# Nanobody substitutions against the Fe/S biogenesis protein NfuA

The nanobody covered a mostly helical surface of NfuA from Planctomycetota, where two stretches of the target present aromatic and aliphatic side chains among charged ones. All structures and binding effects here are computed estimates that only experiments could confirm.

Target, possibly a single domain: MPTPAIDPALAHLEPHVRRVIDEFRPYILADGGDIEFLGIDARRMVRVRLKGACVGCPASFNTLQMGLERLMLAQVPSVRGVENSP

Starting nanobody: QVQLVETGGGLVQAGGSLRLSCAASGNISSIKFLGWYRQAPGKQRELVAAIFPGDIAIYADSVQGRFTISRDNAKNAVYLQMNSLTPEDTAVYFCNAIKVLGSSSSDVNVYWGQGTQVTVSS

Residues are numbered sequentially along each chain, not by an antibody scheme. Each variant was made from the best design so far and compared with it.

## G54L, A57L and I98V

Together, G54L and A57L in CDR2 and I98V in CDR3 were predicted to be beneficial. L54 reached the target's L71, which glycine had not, and L57 kept the backbone hydrogen bond to target R70. V98 lost isoleucine's steady contact with target Y27 and A30. Added hydrophobic contact may have outweighed that loss, but no substitution was tested alone. All three were carried forward.

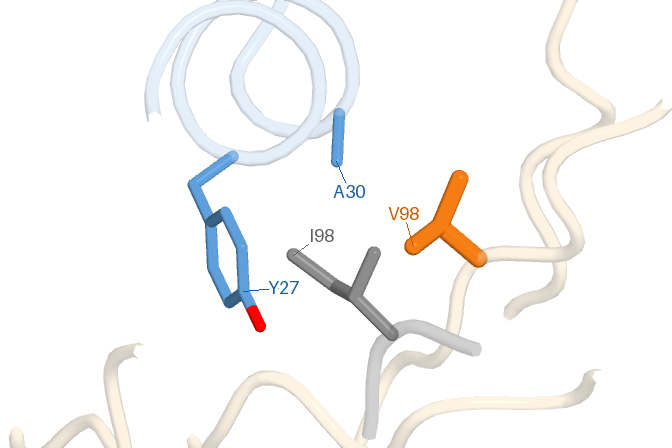
I98V beside target Y27 and A30, with the old side chain in gray, the new one in orange and target residues in blue. Only one of the repeated predictions is pictured each time, with dashes for its possible hydrogen bonds; the description keeps to bonds found in a majority of the models.

## P53W

P53W in CDR2 was predicted to be neutral and was not kept. Proline touched the target's Y27 and L71, and tryptophan added E23 and F24. Covering more surface brought no evident gain.

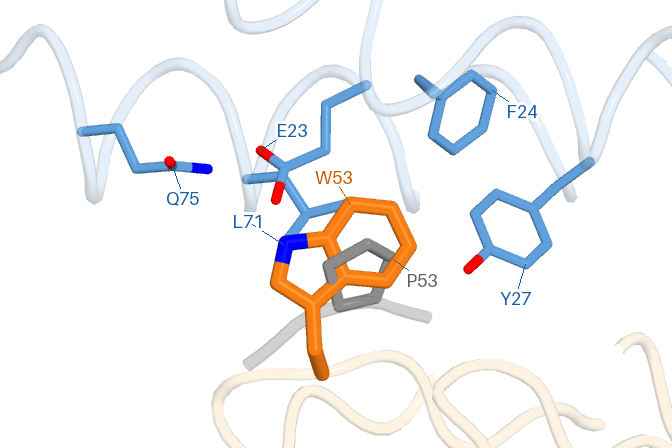
P53W with target E23, F24, Y27, L71 and Q75.

## I56E

With I56E in CDR2, the nanobody was predicted to bind more weakly. Isoleucine had rested against the target's R70 and L71, whereas glutamate only grazed R70 and A74. This position probably benefits more from nonpolar contact than from a charge opposite to arginine's. I56 stayed.

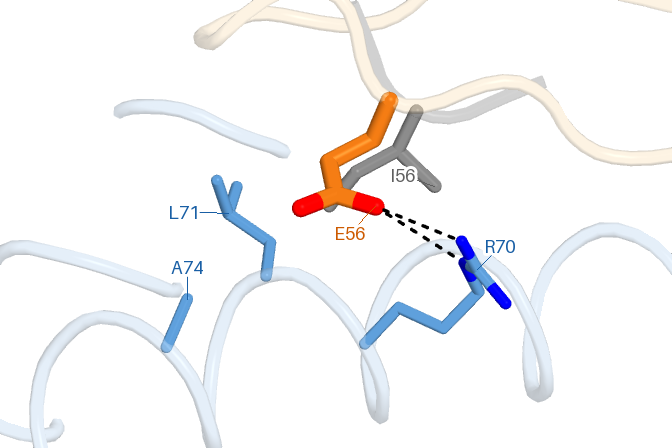
I56E with target R70, L71 and A74.

## P53F and L57Y

The pair P53F and L57Y scored above the best design so far and replaced it. F53 added the target's E23 to proline's contacts with Y27 and L71, while Y57 preserved the backbone bond to target R70. Binder L54 lost its contact with target L71. A phenyl ring plausibly suits this largely nonpolar patch, though the gain cannot be assigned to either substitution.

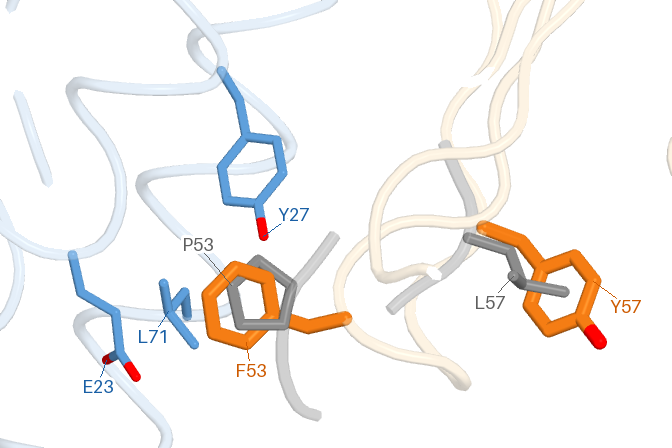
P53F and L57Y with target E23, Y27 and L71.

## I56Y and I58D

Combining I56Y and I58D in CDR2 was predicted to be strongly deleterious. I56 had contacted the target's R70 and L71, and I58 its T63, M66 and G67. The variant could not be placed reliably on the target and was dropped. A bulky ring, a charge against a mostly nonpolar surface, or both may have been responsible.

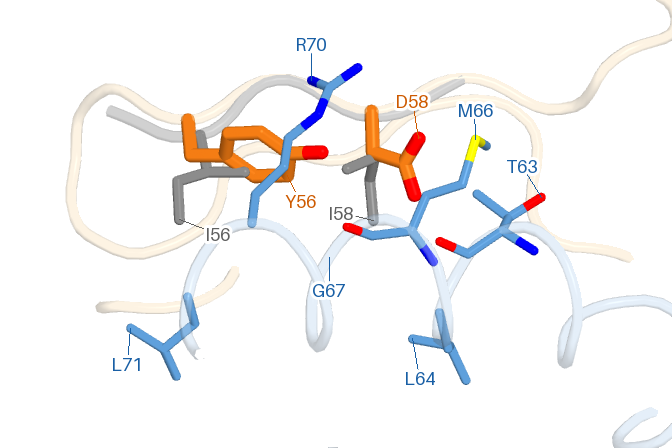
I56Y and I58D, laid onto the earlier design's pose, with target T63, L64, M66, G67, R70 and L71.

## S105D

S105D in CDR3 was expected neither to help nor to hurt. Serine lay against the target's R25 and P26; aspartate touched R25 and L29 and formed a salt bridge with R25. Exposed salt bridges often barely repay the cost of displacing water, which may apply here. S105 was retained.

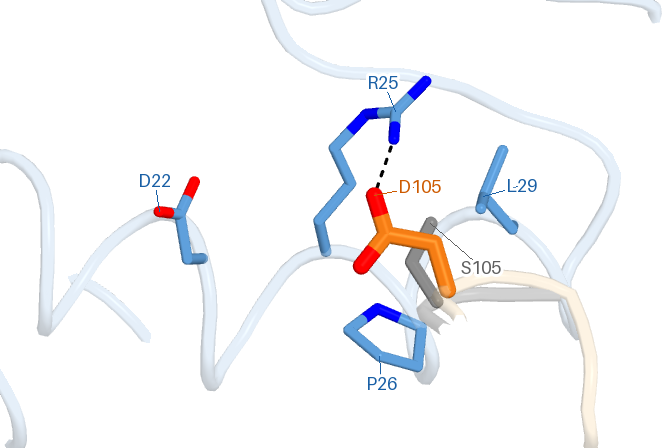
S105D with target D22, R25, P26 and L29.

## K32N and F53P

K32N in CDR1, paired with the reversion F53P, was expected to hurt. N32 only brushed the target's Y27, which lysine had lain against. P53 kept Y27 but gave up target E23 and L71. Either loss could explain the decline, and neither substitution was kept.

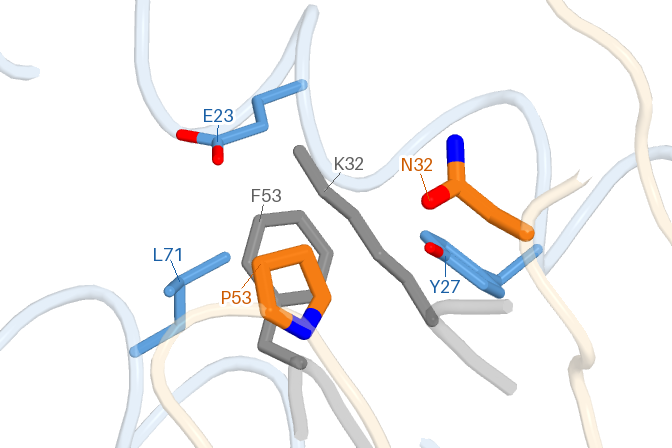
F53P and K32N with target E23, Y27 and L71.

## I56Q and V98I

The variant carrying I56Q and V98I scored below the best design so far and was discarded. Q56 lost the target's L71 and scarcely reached R70. Valine, by now touching target Y27 and A30, shared both contacts with its replacement. The resemblance to I56E points toward position 56, although V98I may have contributed.

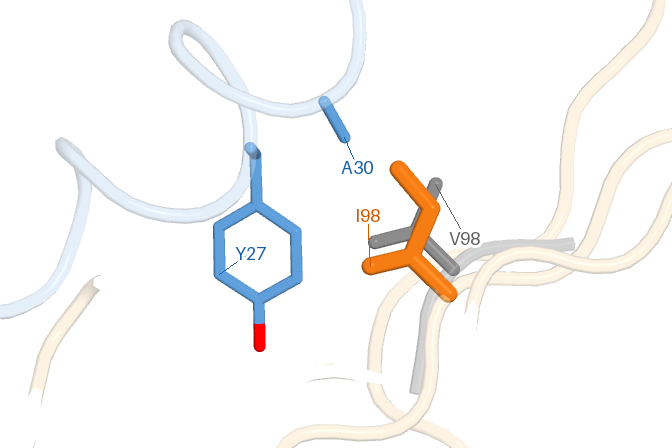
V98I with target Y27 and A30.

## F33Q

F33Q in CDR1 was predicted to bind much more weakly. Phenylalanine spanned the target's Y27 and L64, one from each helical stretch, while glutamine touched only Y27. Losing that nonpolar bridge probably mattered, and F33 stayed.

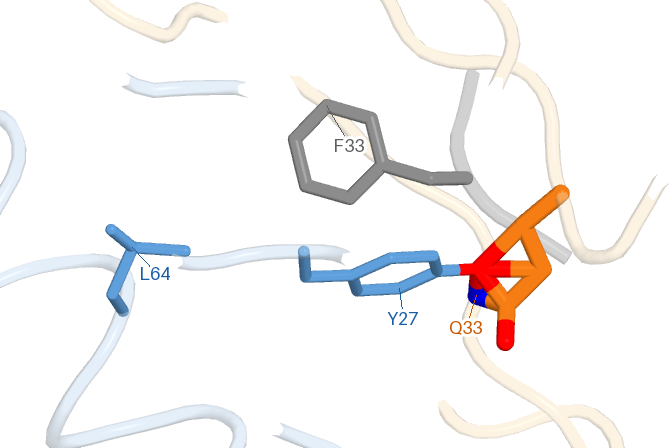
F33Q with target Y27 and L64.

## F52L and V100R

F52L in CDR2 with V100R in CDR3 scored level with the best design so far, which stood. L52 reproduced phenylalanine's contacts with the target's F24, Y27, G67 and L71. V100 had sat against target P26 and Y27, but arginine only skimmed D22, E23 and P26, with no salt bridge. Opposing effects could have cancelled.

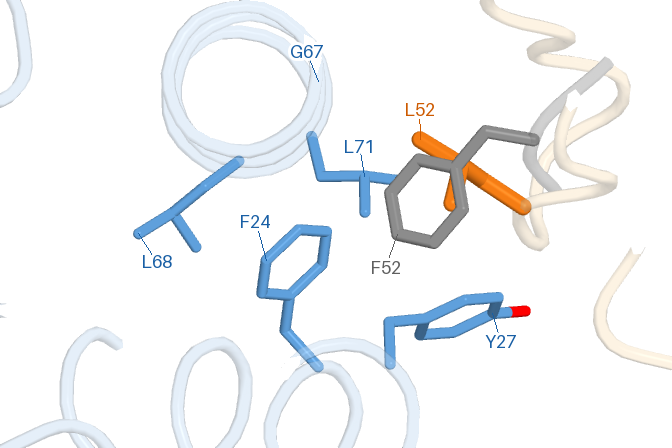
F52L with target F24, Y27, G67, L68 and L71.

## F52I

On its own, F52I was predicted to bind more tightly, and it was carried forward. Isoleucine kept the target's F24 and G67 but released Y27 and L71, while the neighboring binder residue F53 gained target F24. A compact side chain branched near the backbone may fit better over glycine and let the adjacent ring settle.

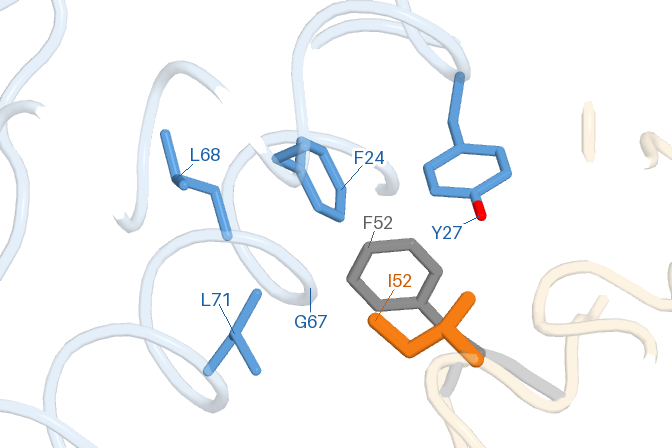
F52I with target F24, Y27, G67, L68 and L71.

## K32D

K32D was expected to hurt severely and was rejected. Lysine now made only marginal contact with the target's Y27, yet the aspartate variant had no reliable pose. That contact hardly explains the result. Repulsion from the target's acidic residues or an altered CDR1 shape is possible.

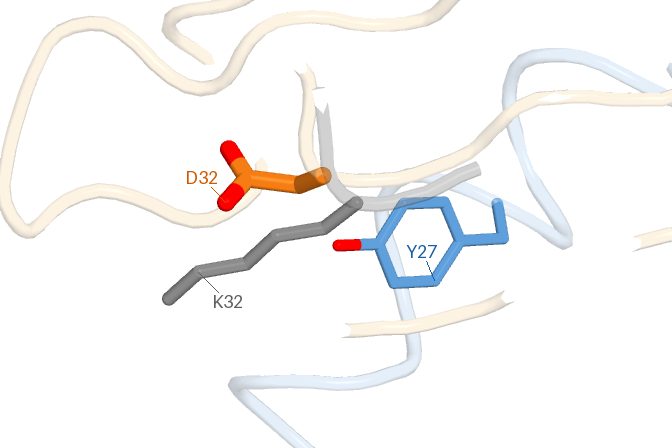
K32D with target Y27.

## Y57F

The predicted effect of Y57F was neutral, so tyrosine remained. Both residues hydrogen-bonded to the target's R70 through the backbone, suggesting that the hydroxyl contributed little.

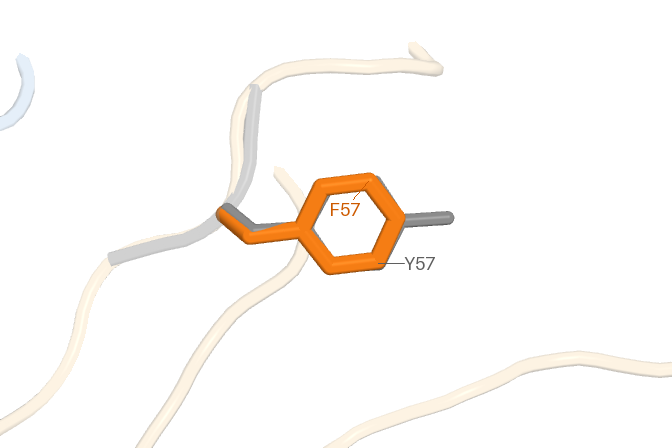
Y57F, with no target residue close enough to be drawn.

## F53H and I58S

Introducing F53H and I58S together was predicted to be deleterious. H53 lost the target's F24, kept E23, Y27 and L71, and hydrogen-bonded to Y27. S58 exchanged isoleucine's nonpolar contact with target T63 and G67 for hydrogen bonds to their backbone, and touched M66. The new bonds apparently did not make up for the lost hydrophobic surface, and the pair was dropped.

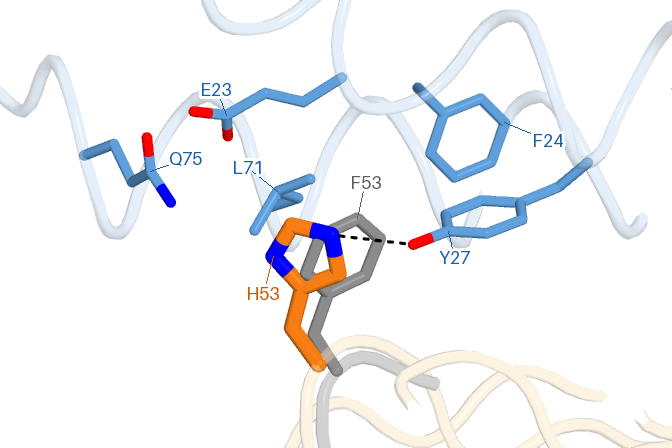
F53H with target E23, F24, Y27, L71 and Q75.

## F53I, Y57F and V98F

The combination of F53I, Y57F and V98F scored far below the best design so far and was set aside. I53 lost the target's F24 but gained a backbone hydrogen bond to Y27, and F57 kept its bond to target R70. F98 added target P26 to valine's Y27 and A30. Since Y57F alone was predicted to be neutral, the likelier causes were losing the ring at 53 or crowding at 98.

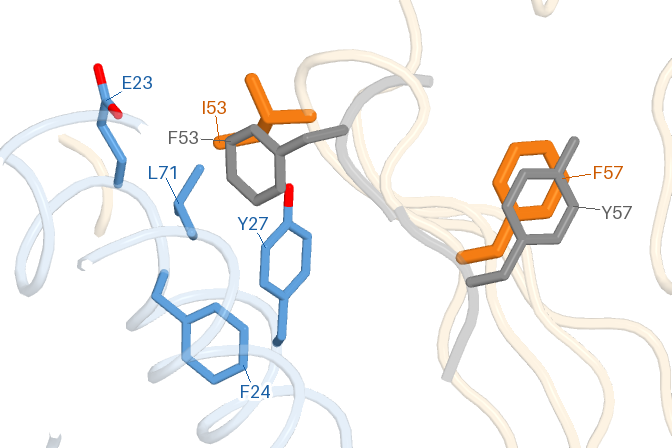
F53I and Y57F with target E23, F24, Y27 and L71.

## F53P, V98I and S103P

With F53P, V98I and the CDR3 substitution S103P, binding was predicted to be weaker. P53 gave up the target's E23 and F24, and I98 touched target P26 instead of Y27 and A30. Neither residue at 103 made steady contact, though proline could have reshaped the loop. The causes could not be separated, and none of the three was kept.

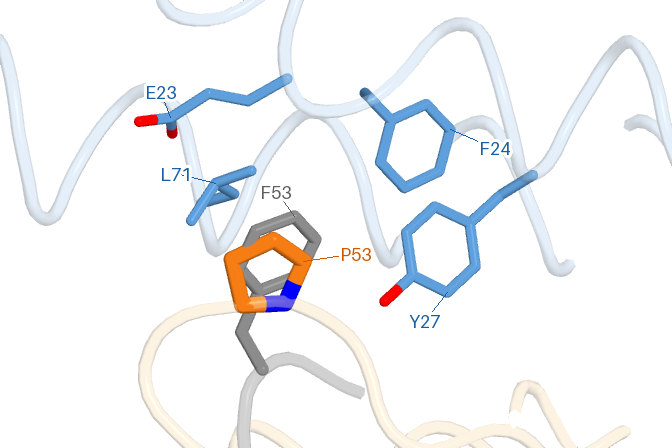
F53P with target E23, F24, Y27 and L71.

## F33L

F33L was predicted to be strongly deleterious and was not adopted. Like glutamine, leucine held the target's Y27 but missed L64. Hydrophobicity alone therefore seemed insufficient, and the ring's reach or shape was probably needed.

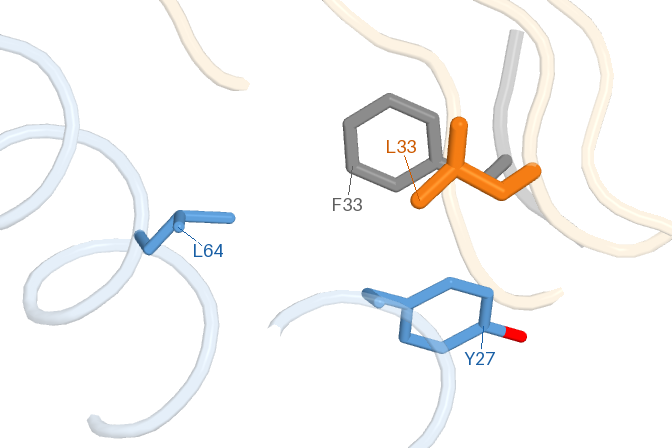
F33L with target Y27 and L64.

## I52L

The I52L variant was predicted to bind far more weakly, so I52 stayed. Leucine added the target's Y27 and L71 to F24 and G67, but binder F33, F53 and V98 all lost target Y27. Leucine may have gained its contacts at their expense, making the position of the side-chain branch important.

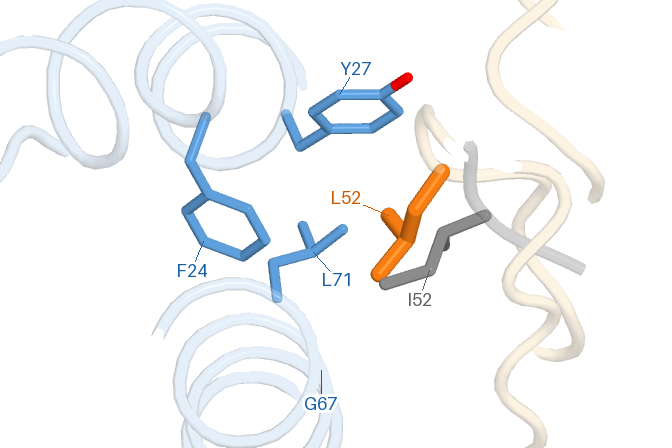
I52L with target F24, Y27, G67 and L71.

## I52T

I52T was expected to hurt substantially and was discarded. The pose shifted, and threonine touched the target's Y27 and L71 instead of F24 and G67. Binder F33 and F53 both lost target Y27. Threonine branches as isoleucine does but is smaller and polar, so branching alone was apparently not enough.

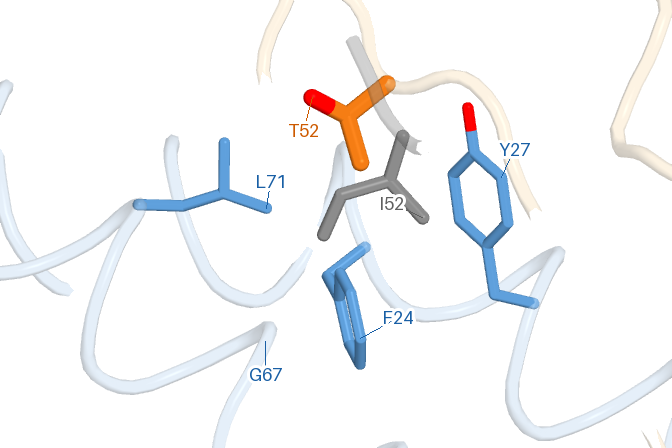
I52T with target F24, Y27, G67 and L71.

## The resulting design

The best design overall came from the F52I variant and differed from the start by F52I, P53F, G54L, A57Y and I98V. It scored far above the starting nanobody, with a confidently predicted interface.

Final nanobody: QVQLVETGGGLVQAGGSLRLSCAASGNISSIKFLGWYRQAPGKQRELVAAIIFLDIYIYADSVQGRFTISRDNAKNAVYLQMNSLTPEDTAVYFCNAVKVLGSSSSDVNVYWGQGTQVTVSS

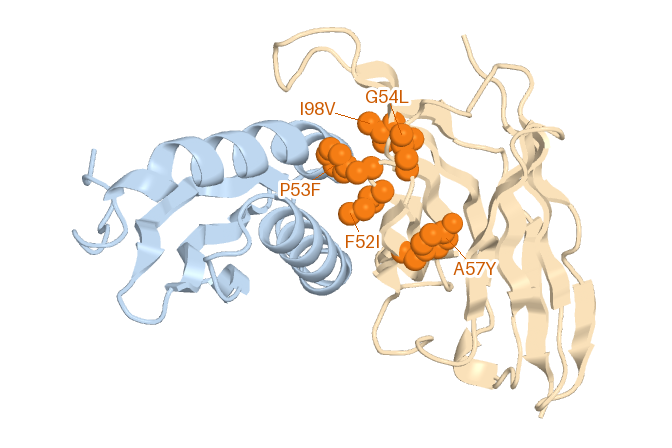
The whole final complex, with the target in pale blue, the binder in pale orange and side chains that differ from the start as orange spheres.

## What the target wants from a binder

The predictions favored close nonpolar contact with the target's F24, Y27, L64, G67 and L71. The clearest evidence supported three binder residues: phenylalanine at 33 to bridge Y27 and L64, isoleucine at 52 over F24 and G67, and isoleucine at 56 against R70 and L71. Phenylalanine at 53, isoleucine at 58 and valine at 98 also appeared favorable, but their support came mainly from combined substitutions.

Binder position 57 bonded through its backbone and accepted tyrosine or phenylalanine equally. Framework Y37 and the L47 backbone hydrogen-bonded to target D31 and S60, respectively, but were never varied.

The predictions argued against aspartate at binder position 32, glutamine or leucine at 33, leucine or threonine in place of I52, and polar replacements at 56 and probably 58. Extra contacts or a new salt bridge did not by themselves improve predicted binding.